# Side-chain substitutions in an antibody Fv directed at ribonuclease P protein component 2

The target is ribonuclease P protein component 2 from a Candidatus Aenigmatarchaeota archaeon: MREKKRYIVFRIHSEQPVPYHSLKSAIIDSLLEFLGENDFAKAKPRLIKNLCNGKEGFLQTSPKWVDPCKFALALVHQVADQKIIIQTIKVAGTIKSGKLALIANKKFP

The starting binder is an antibody Fv: VH: EVQLVESGGGLVQPGGSLRLSCAASGFTFSKSWMSWVRQAPGKGLEWVANINHKGNRKYYLDSLKGRFTISRDNAKNSLYLQMNSLRAEDTAVYYCARGLGPADLALDPWGQGTLVTVSS VL: DIQMTQSPSSLSASVGDRVTITCRASQGIDDDLAWYQQKPGKAPKLLLYAIDDLQSGVPSRFSGSGSGTDFTLTISSLQPEDFATYYCQQYKSFRLTFGQGTKVEIK

Folding the sequences together gives this model.
Amino acid sequence: MREKKRYIVFRIHSEQPVPYHSLKSAIIDSLLEFLGENDFAKAKPRLIKNLCNGKEGFLQTSPKWVDPCKFALALVHQVADQKIIIQTIKVAGTIKSGKLALIANKKFP
Amino acid sequence: EVQLVESGGGLVQPGGSLRLSCAASGFTFSKSWMSWVRQAPGKGLEWVANINHKGNRKYYLDSLKGRFTISRDNAKNSLYLQMNSLRAEDTAVYYCARGLGPADLALDPWGQGTLVTVSS
Amino acid sequence: DIQMTQSPSSLSASVGDRVTITCRASQGIDDDLAWYQQKPGKAPKLLLYAIDDLQSGVPSRFSGSGSGTDFTLTISSLQPEDFATYYCQQYKSFRLTFGQGTKVEIK
């Protein structure tokens, strides 16, 4: 059975754009702490570098692990010495759908 | 200035034990993941072990599991490697190195290394 | 574990040359790739991480590219201080692995 993929599309609320490596470090650490090592290995979370621009991002995981991953993202409150809020915009089945959701969200803040 | 200083290397007989230390300064040690990496004379780099910032997650090269134990003391800003049942193939320079961030294991900086020689 | 294979194992080049070193992972590692420089008797020095992010203090003549399993380190104009051994490293797994190294020698 082939594993399907889901994309947690998110916006970062912060005073300055968040550097990718700092964001990734904080997110992966939160996922490890929240899921534990066995569930982290099953969830196979992947932050997609070229879709992270300091204000928005995409976290790839599998359907079963979407809700735990969303919760772990919400637990991240500080990165690079600034307070942040990570807001889930959409859980998308494709990157294209996720990009469209980010565009639509800008129109209706 | 960020510094990592290894110590505890030396000559030891096969089957012996040795404890390496790494003294850290110039950064918040308790927020960093740490690694041990070794290099046999004239050879490439070989990862040995990692430990997370809290000390509750540890990872080892499979061939070393059970013989080597990584640990840390955040109150003393110190990283340790306990090496037991040493073999000739464990002869190497041992480096401690800092991950760039939690769960981010590109390594910077590295210490200058400490030589471990396992010989009869 | 994830194996990292570098090529070439050594090369000779002149000052001013463009140098390219490749690294291949046995499975996908996303963007979790770093490059190191090591001179004889010294500890390795981080050059690049996340494929193409330049570490602070590293000259801009060093650049990285690639995706998935195939990665490249490029030195756009080789300088005398760049003669060294270079290693790639994956950190997709928390069980890290290094390539075998590439020695860059003066021609």
């Amino acid at each position: 059975m082939r594993e399907k993929k889901r994309y947690i599309v998110f916006r970062i609320h912060s005073e300055q754009p968040v550097p990718y490596h700092s964001l990734k470090s904080a997110i992966i650490d939160s996922l490890l702490e929240f899921l534990g090592e066995n569930d982290f290995a099953k969830a196979k979370p992947r932050l997609i570098k070229n879709l992270c621009n300091g204000k928005e991002g995409f976290l790839q995981t599998s359907p079963k692990w979407v809700d735990p991953c969303k919760f772990a993202l919400a637990l991240v409150h500080q990165v690079a010495d600034q307070k942040i809020i990570i807001q889930t915009i959409k859980v998308a089945g494709t990157i294209k759908s996720g990009k469209l959701a980010l565009i639509a969200n800008k129109k209706f803040p | 200035e960020v510094q990592l200083v290894e110590s505890g290397g030396g000559l030891v007989q096969p089957g012996g034990s040795l404890r390496l230390s790494c003294a850290a300064s110039g950064f918040t040690f308790s927020k960093s993941w740490m690694s041990w990496v070794r290099q046999a004379p004239g050879k490439g780099l070989e990862w040995v072990a990692n430990i997370n910032h809290k000390g509750n997650r540890k990872y080892y090269l499979d061939s070393l599991k059970g013989r080597f134990t990584i640990s840390r003391d955040n109150a003393k800003n110190s990283l340790y490697l306990q090496m037991n049942s040493l073999r000739a193939e464990d002869t190497a320079v041992y480096y401690c190195a800092r991950g760039l961030g939690p769960a981010d294991l590109a390594l910077d900086p590295w210490g200058q290394g400490t030589l471990v020689t396992v010989s009869s | 574990d994830i194996q990292m294979t570098q090529s070439p194992s050594s090369l000779s080049a002149s000052v001013g040359d463009r140098v390219t070193i490749t690294c291949r992972a046995s499975q996908g590692i996303d963007d979790d790739l770093a490059w190191y420089q090591q001179k004889p008797g010294k500890a390795p020095k981080l050059l690049l991480y996340a494929i193409d992010d330049l570490q602070s203090g590293v000259p801009s003549r060093f650049s990285g590219s690639g995706s998935g399993t195939d990665f490249t380190l490029t030195i756009s104009s080789l300088q005398p201080e760049d003669f060294a051994t270079y290693y790639c490293q994956q950190y997709k797994s928390f069980r890290l692995t290094f390539g075998q190294g590439t020695k860059v020698e003066i021609k």

Binder residues carry the prefix H: (heavy chain) or L: (light chain), target residues carry none, and numbering is sequential along each chain. All structures and binding effects are model predictions, and experiments might show otherwise.

The site is mostly helical. The heavy chain meets Ser25, the hydrophobic Ile28 and Leu32, and the acidic Asp29, Glu33 and Glu37. The light chain faces Tyr20, His21 and the basic Lys24, Arg46 and Lys49, and also reaches Leu32. Each trial is built on and compared with the reference, the leading design at that point, which is initially the starting Fv.

## 1. H:Arg57 in CDR-H2

With valine in place of H:Arg57, predicted binding moves sharply downward. The arginine lies against Leu32 and hydrogen bonds to its backbone, whereas the variant cannot be placed reliably on the target. Valine is short and has no side-chain donor, so losing that bond is a plausible cause.

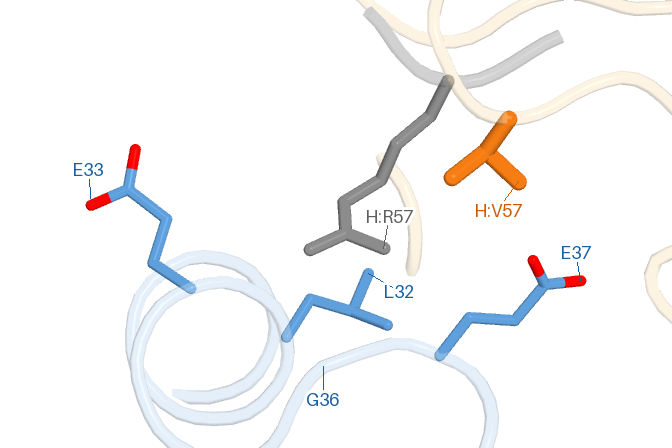
Valine in place of H:Arg57 near Leu32, Glu33, Gly36 and Glu37, with the old side chain gray, the new one orange and target residues blue. The close-ups each come from a single predicted structure, whose polar contacts are dashed; only those that persist from model to model count as bonds in the text.

## 2. L:Phe94 in CDR-L3

Leucine in place of L:Phe94 appears highly detrimental to predicted binding. The phenylalanine rests on Leu32, and with leucine the model finds no dependable binding arrangement. Both side chains are hydrophobic, which suggests that the reach or flat face of the ring matters here.

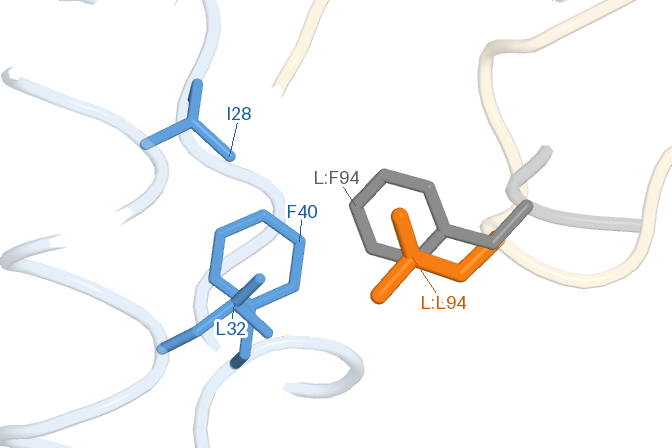
Leucine in place of L:Phe94, shown with Ile28, Leu32 and Phe40.

## 3. L:Ala50 in CDR-L2

The net prediction for serine in place of L:Ala50 is improved binding, and this variant becomes the reference. Both residues touch Lys49 and hydrogen bond to it through their own backbone, so the contacts do not explain the gain. A small hydroxyl group may simply suit the charged surroundings better than a methyl group.

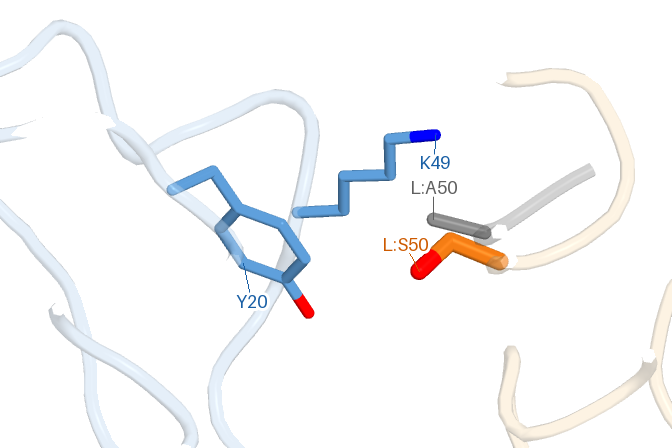
Serine in place of L:Ala50, shown with Tyr20 and Lys49.

## 4. H:Lys31, H:Ala103 and L:Tyr49

Histidine in place of H:Lys31, arginine in place of H:Ala103 and leucine in place of L:Tyr49 together leave the modelled hold on the target far looser. In the reference, H:Lys31 in CDR-H1 grazes Asp81, H:Ala103 in CDR-H3 sits against Ile28 and Asp29, and the framework residue L:Tyr49 leans on His21. The variant's position is uncertain. Arginine could crowd the space that alanine occupies, but the three effects cannot be separated.

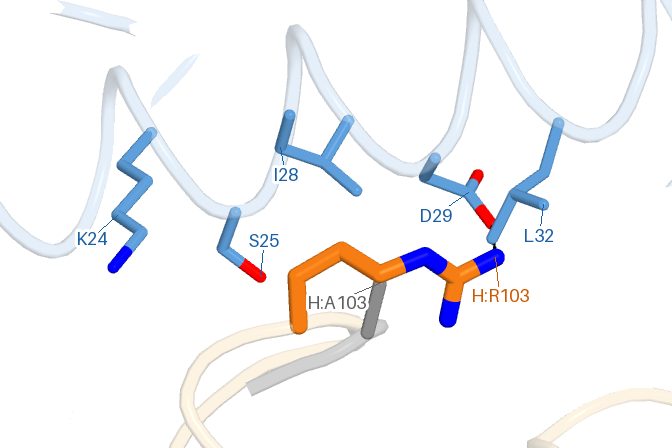
Arginine in place of H:Ala103, shown with Lys24, Ser25, Ile28, Asp29 and Leu32.

## 5. H:Lys31 in CDR-H1

With arginine in place of H:Lys31, computed binding moves neither up nor down to any clear degree, and lysine stays. A marginal contact with Asp81 becomes a salt bridge. This pair lies outside the main site, where competition from water may leave it worth little.

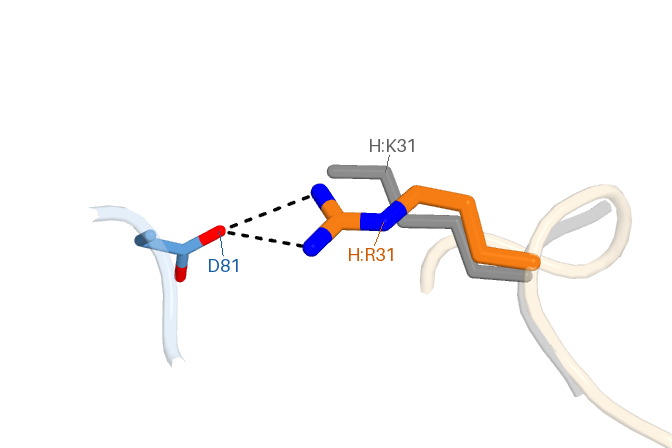
Arginine in place of H:Lys31, shown with Asp81.

## 6. H:Arg57 in CDR-H2

Glycine in place of H:Arg57 appears severely detrimental to modelled binding. In the current reference, the arginine forms salt bridges with Glu33 and Glu37 in addition to its Leu32 contacts. Glycine has no side chain to supply any of these and may also loosen the loop. As with valine, no trustworthy complex emerges.

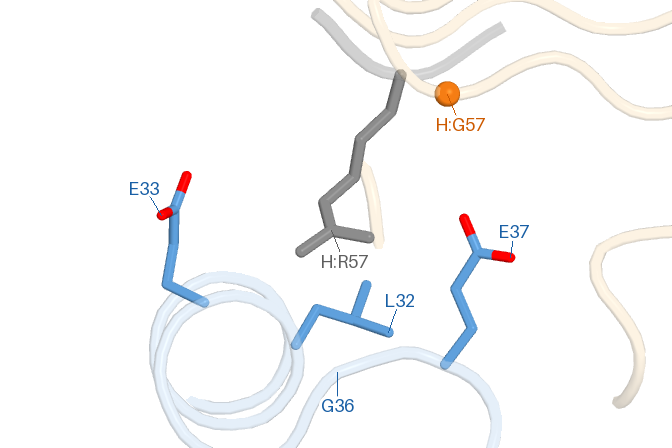
Glycine in place of H:Arg57, shown with Leu32, Glu33, Gly36 and Glu37.

## 7. H:Arg57 in CDR-H2

The net prediction for tyrosine in place of H:Arg57 is much poorer binding. The tyrosine lies against Glu37 and hydrogen bonds to that residue's backbone, giving up the Leu32 contacts and the salt bridges. CDR-H3 contacts change too: H:Pro102 trades its hydrogen bond to Ser25 for simple contact, H:Ala103 leaves Asp29 for Lys24, and H:Asp104 pairs with Lys24. These new interactions apparently cannot replace the attachment at Leu32.

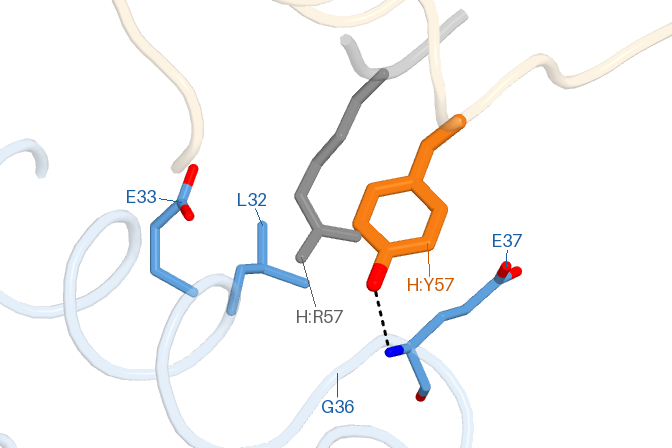
Tyrosine in place of H:Arg57, shown with Leu32, Glu33, Gly36 and Glu37.

## 8. H:Asn56, L:Tyr49 and L:Ser50

Leucine in place of H:Asn56, phenylalanine in place of L:Tyr49 and leucine in place of L:Ser50 leave the predicted hold much looser. In the reference, these positions respectively skim Glu33 from CDR-H2, rest on His21 and engage Lys49. The model cannot settle on a placement for the variant. Each substitution removes a polar group from a polar part of the interface, but none can be blamed individually.

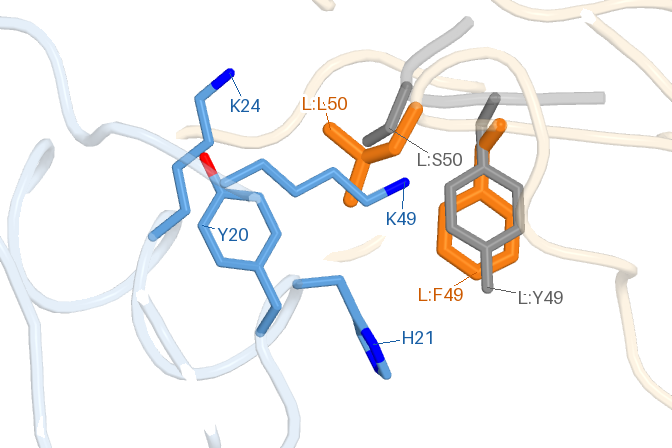
Leucine in place of L:Ser50 and phenylalanine in place of L:Tyr49, shown with Tyr20, His21, Lys24 and Lys49.

## 9. H:Ala103 in CDR-H3

With glycine in place of H:Ala103, predicted binding moves upward, and the variant becomes the reference. Alanine's contacts with Ile28 and Asp29 give way to a hydrogen bond from the glycine backbone to Lys24. H:Pro102 now also rests on Ser25 and Ile28, and H:Asp104 on His21. Removing the methyl group probably lets the loop fit the helix more closely.

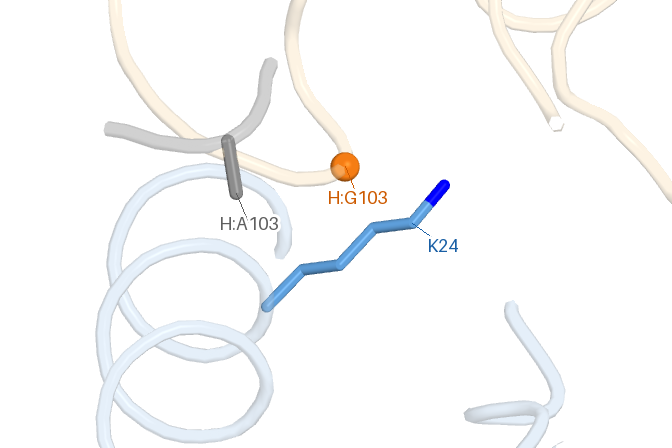
Glycine in place of H:Ala103, shown with Lys24, with the old binder laid onto the new pose.

## 10. L:Ser50 in CDR-L2

Arginine in place of L:Ser50 appears strongly detrimental to computed binding. In this reference, the serine touches Lys49 and hydrogen bonds to it through both backbone and hydroxyl. The arginine variant has no reliable docked structure. A long, positive side chain near Lys49 and Lys24 is likely to bring both crowding and repulsion.

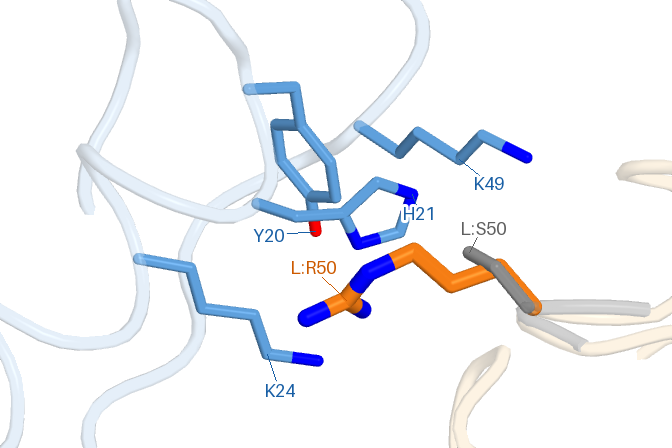
Arginine in place of L:Ser50, shown with Tyr20, His21, Lys24 and Lys49, with the variant laid onto the earlier design's pose.

## 11. H:Gly101 in CDR-H3

The net prediction for leucine in place of H:Gly101 is poorer binding. Glycine only brushes Ser25, while leucine lies against both Ser25 and His21. However, H:Pro102 loses contact with Ser25 and Ile28, and a salt bridge that H:Lys31 makes with Asp81 in this reference disappears. In these surroundings, the added bulk seems to cost neighbouring residues more than it contributes.

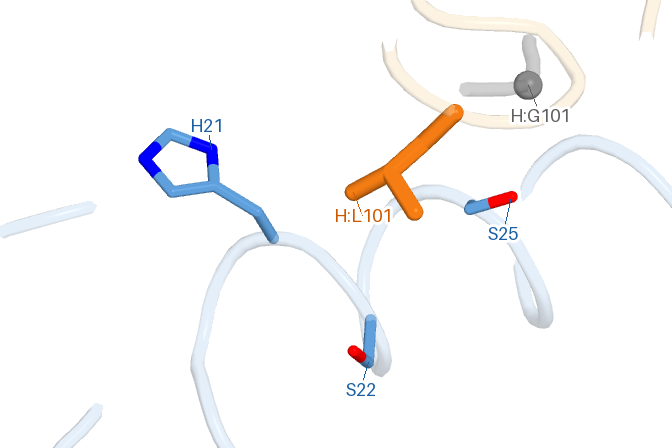
Leucine in place of H:Gly101, shown with His21, Ser22 and Ser25.

## 12. H:His53 in CDR-H2

Aspartate in place of H:His53 leaves the modelled hold about as it was, and histidine is retained. The histidine makes only glancing contact with Asp29. Aspartate brings a like charge close to that residue, and H:Pro102 loses its contact with Ser25. The contacts do not explain why neither change carries a clear penalty.

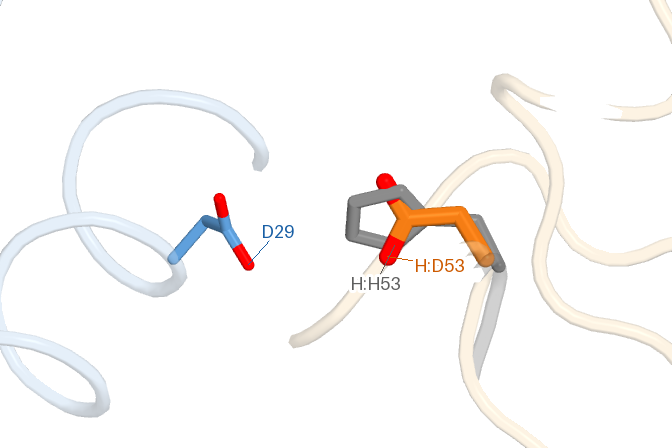
Aspartate in place of H:His53, shown with Asp29.

## 13. H:His53, H:Pro102 and L:Asp31

With lysine in place of H:His53, phenylalanine in place of H:Pro102 and tyrosine in place of L:Asp31, predicted binding moves steeply downward. In the reference, H:His53 is at the fringe of Asp29, while H:Pro102 fits against Ser25, Ile28 and Asp29 and hydrogen bonds to Ser25 through its backbone. L:Asp31 in CDR-L1 hydrogen bonds to Tyr20, pairs with Lys24 and touches Lys49. The variant's binding mode is unresolved. Crowding at the helix and loss of the acidic group are both plausible causes, but neither is isolated.

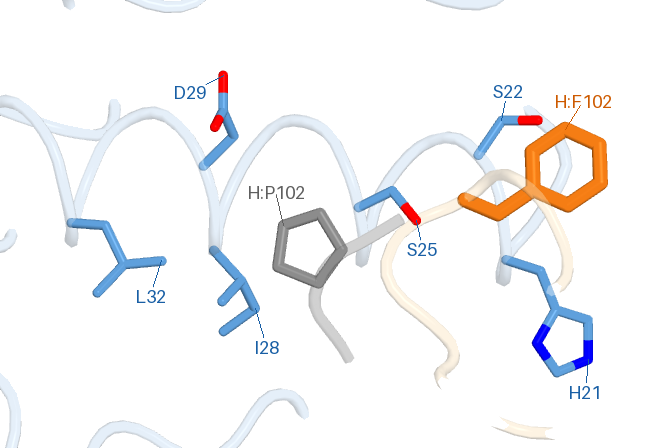
Phenylalanine in place of H:Pro102, shown with His21, Ser22, Ser25, Ile28, Asp29 and Leu32, with the variant laid onto the earlier design's pose.

## 14. H:Arg57 in CDR-H2

Phenylalanine in place of H:Arg57 appears detrimental to predicted binding. The ring lies against Leu32 and Glu37 but can form neither arginine's hydrogen bond to the Leu32 backbone nor its salt bridge with Glu37. H:Tyr59 also loses its hydrogen bond to Glu37, although H:Asp104 gains polar interactions with His21 and Lys24. Filling the space without a donor seems insufficient.

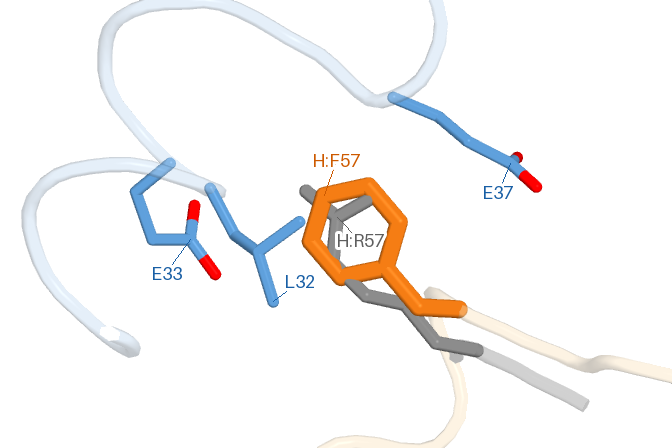
Phenylalanine in place of H:Arg57, shown with Leu32, Glu33 and Glu37.

## 15. L:Tyr91 in CDR-L3

The net prediction for glutamine in place of L:Tyr91 is poorer binding. The tyrosine just reaches Lys24, and glutamine makes no consistent target contact. L:Asp31 gains contact with Tyr20, but hydrogen bonds from L:Ser50 to Lys49 and from L:Asp53 to His21 are lost, as is the pairing of H:Lys31 with Asp81. The ring may therefore act indirectly, by supporting nearby loops.

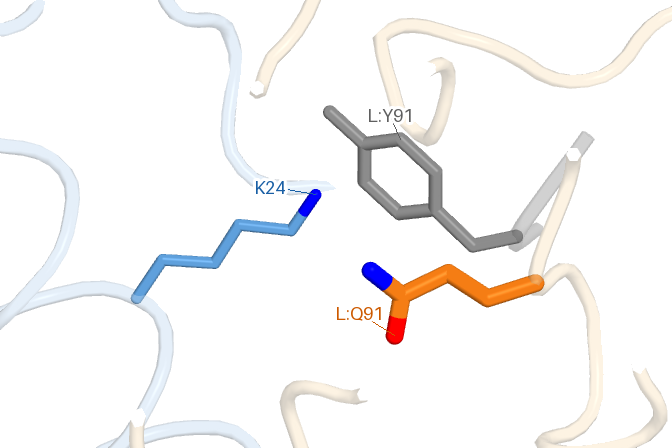
Glutamine in place of L:Tyr91, shown with Lys24.

## 16. H:Asn52, H:Arg57 and H:Gly101

Tyrosine in place of H:Asn52, tyrosine in place of H:Arg57 and leucine in place of H:Gly101 leave the predicted hold tighter, and all three are kept. In CDR-H2, H:Asn52 has no regular target contact, whereas H:Tyr52 rests on Leu32 and hydrogen bonds to Asp29 and Glu33. H:Tyr57 gives up arginine's salt bridge and lies against Glu37, but unlike in trial 7 it preserves the bond to the Leu32 backbone. H:Leu101 meets His21.

Elsewhere, H:Lys54 settles against Glu33, and hydrogen bonds form from H:Gly103 to Ser25 and from H:Asp104 to His21. Contacts of H:Trp33 with Leu32, H:Pro102 with Ile28 and H:Lys31 with Asp81 are lost. H:Tyr57 and H:Leu101 each lower predicted binding when introduced alone, so their effects seem to depend on context. H:Tyr52 may help position its neighbour, but it is never tested alone, and the gain belongs to the combination.

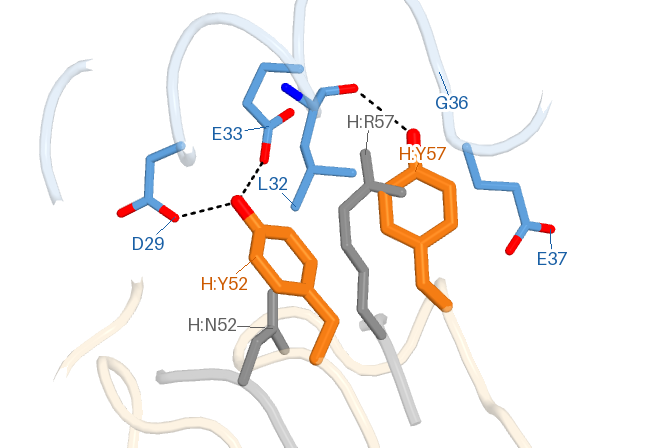
Tyrosines in place of H:Arg57 and H:Asn52, shown with Asp29, Leu32, Glu33, Gly36 and Glu37.

## Final design

The best design overall comes from trial 16 and carries H:Tyr52, H:Tyr57, H:Leu101, H:Gly103 and L:Ser50. It is predicted to bind far better than the starting Fv, and its interface is modelled with confidence.

Final sequence: VH: EVQLVESGGGLVQPGGSLRLSCAASGFTFSKSWMSWVRQAPGKGLEWVANIYHKGNYKYYLDSLKGRFTISRDNAKNSLYLQMNSLRAEDTAVYYCARGLLPGDLALDPWGQGTLVTVSS VL: DIQMTQSPSSLSASVGDRVTITCRASQGIDDDLAWYQQKPGKAPKLLLYSIDDLQSGVPSRFSGSGSGTDFTLTISSLQPEDFATYYCQQYKSFRLTFGQGTKVEIK

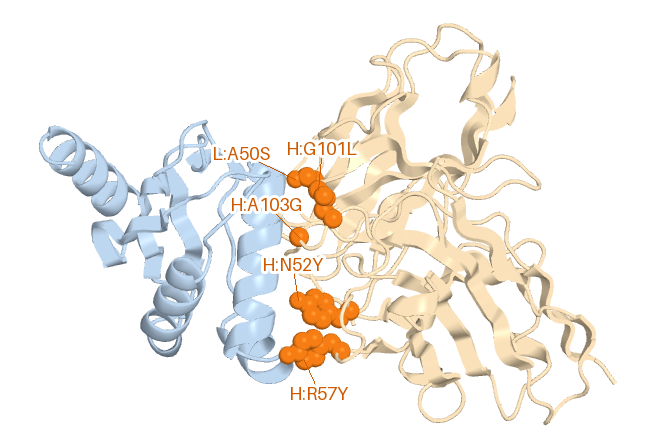
The whole final complex, with the target pale blue, the binder pale orange and side chains that differ from the start as orange spheres.

## What the predictions favor at this site

Around Leu32, the predictions favor aromatic contact combined with hydrogen bonding. L:Phe94 covers Leu32 and Phe40, and leucine is a poor substitute. H:57 needs a long donor that reaches the Leu32 backbone: arginine, or tyrosine when accompanied by H:Tyr52 and H:Leu101. Valine, glycine and phenylalanine are disfavored there. H:Tyr52, H:Lys54 and H:Tyr59 supply polar partners for the acidic Asp29, Glu33 and Glu37.

Along the helix at Lys24 and Ser25, the favored CDR-H3 tip is compact, with H:Pro102 and H:Gly103 followed by H:Asp104, which engages His21 and Lys24. Leucine at H:101 is favored only as part of the combination.

The basic patch is met by light-chain aspartates, with L:Asp30 at Arg46, L:Asp32 at Lys24, and L:Asp52 and L:Asp53 at Lys49, although none of these is varied. Beside Lys49, the predictions favor a small polar residue at L:50 and argue against a bulky positive one. They also favor keeping L:Tyr91 despite its slight direct contact, and show no clear benefit from the changes tried singly at the peripheral H:31 and H:53.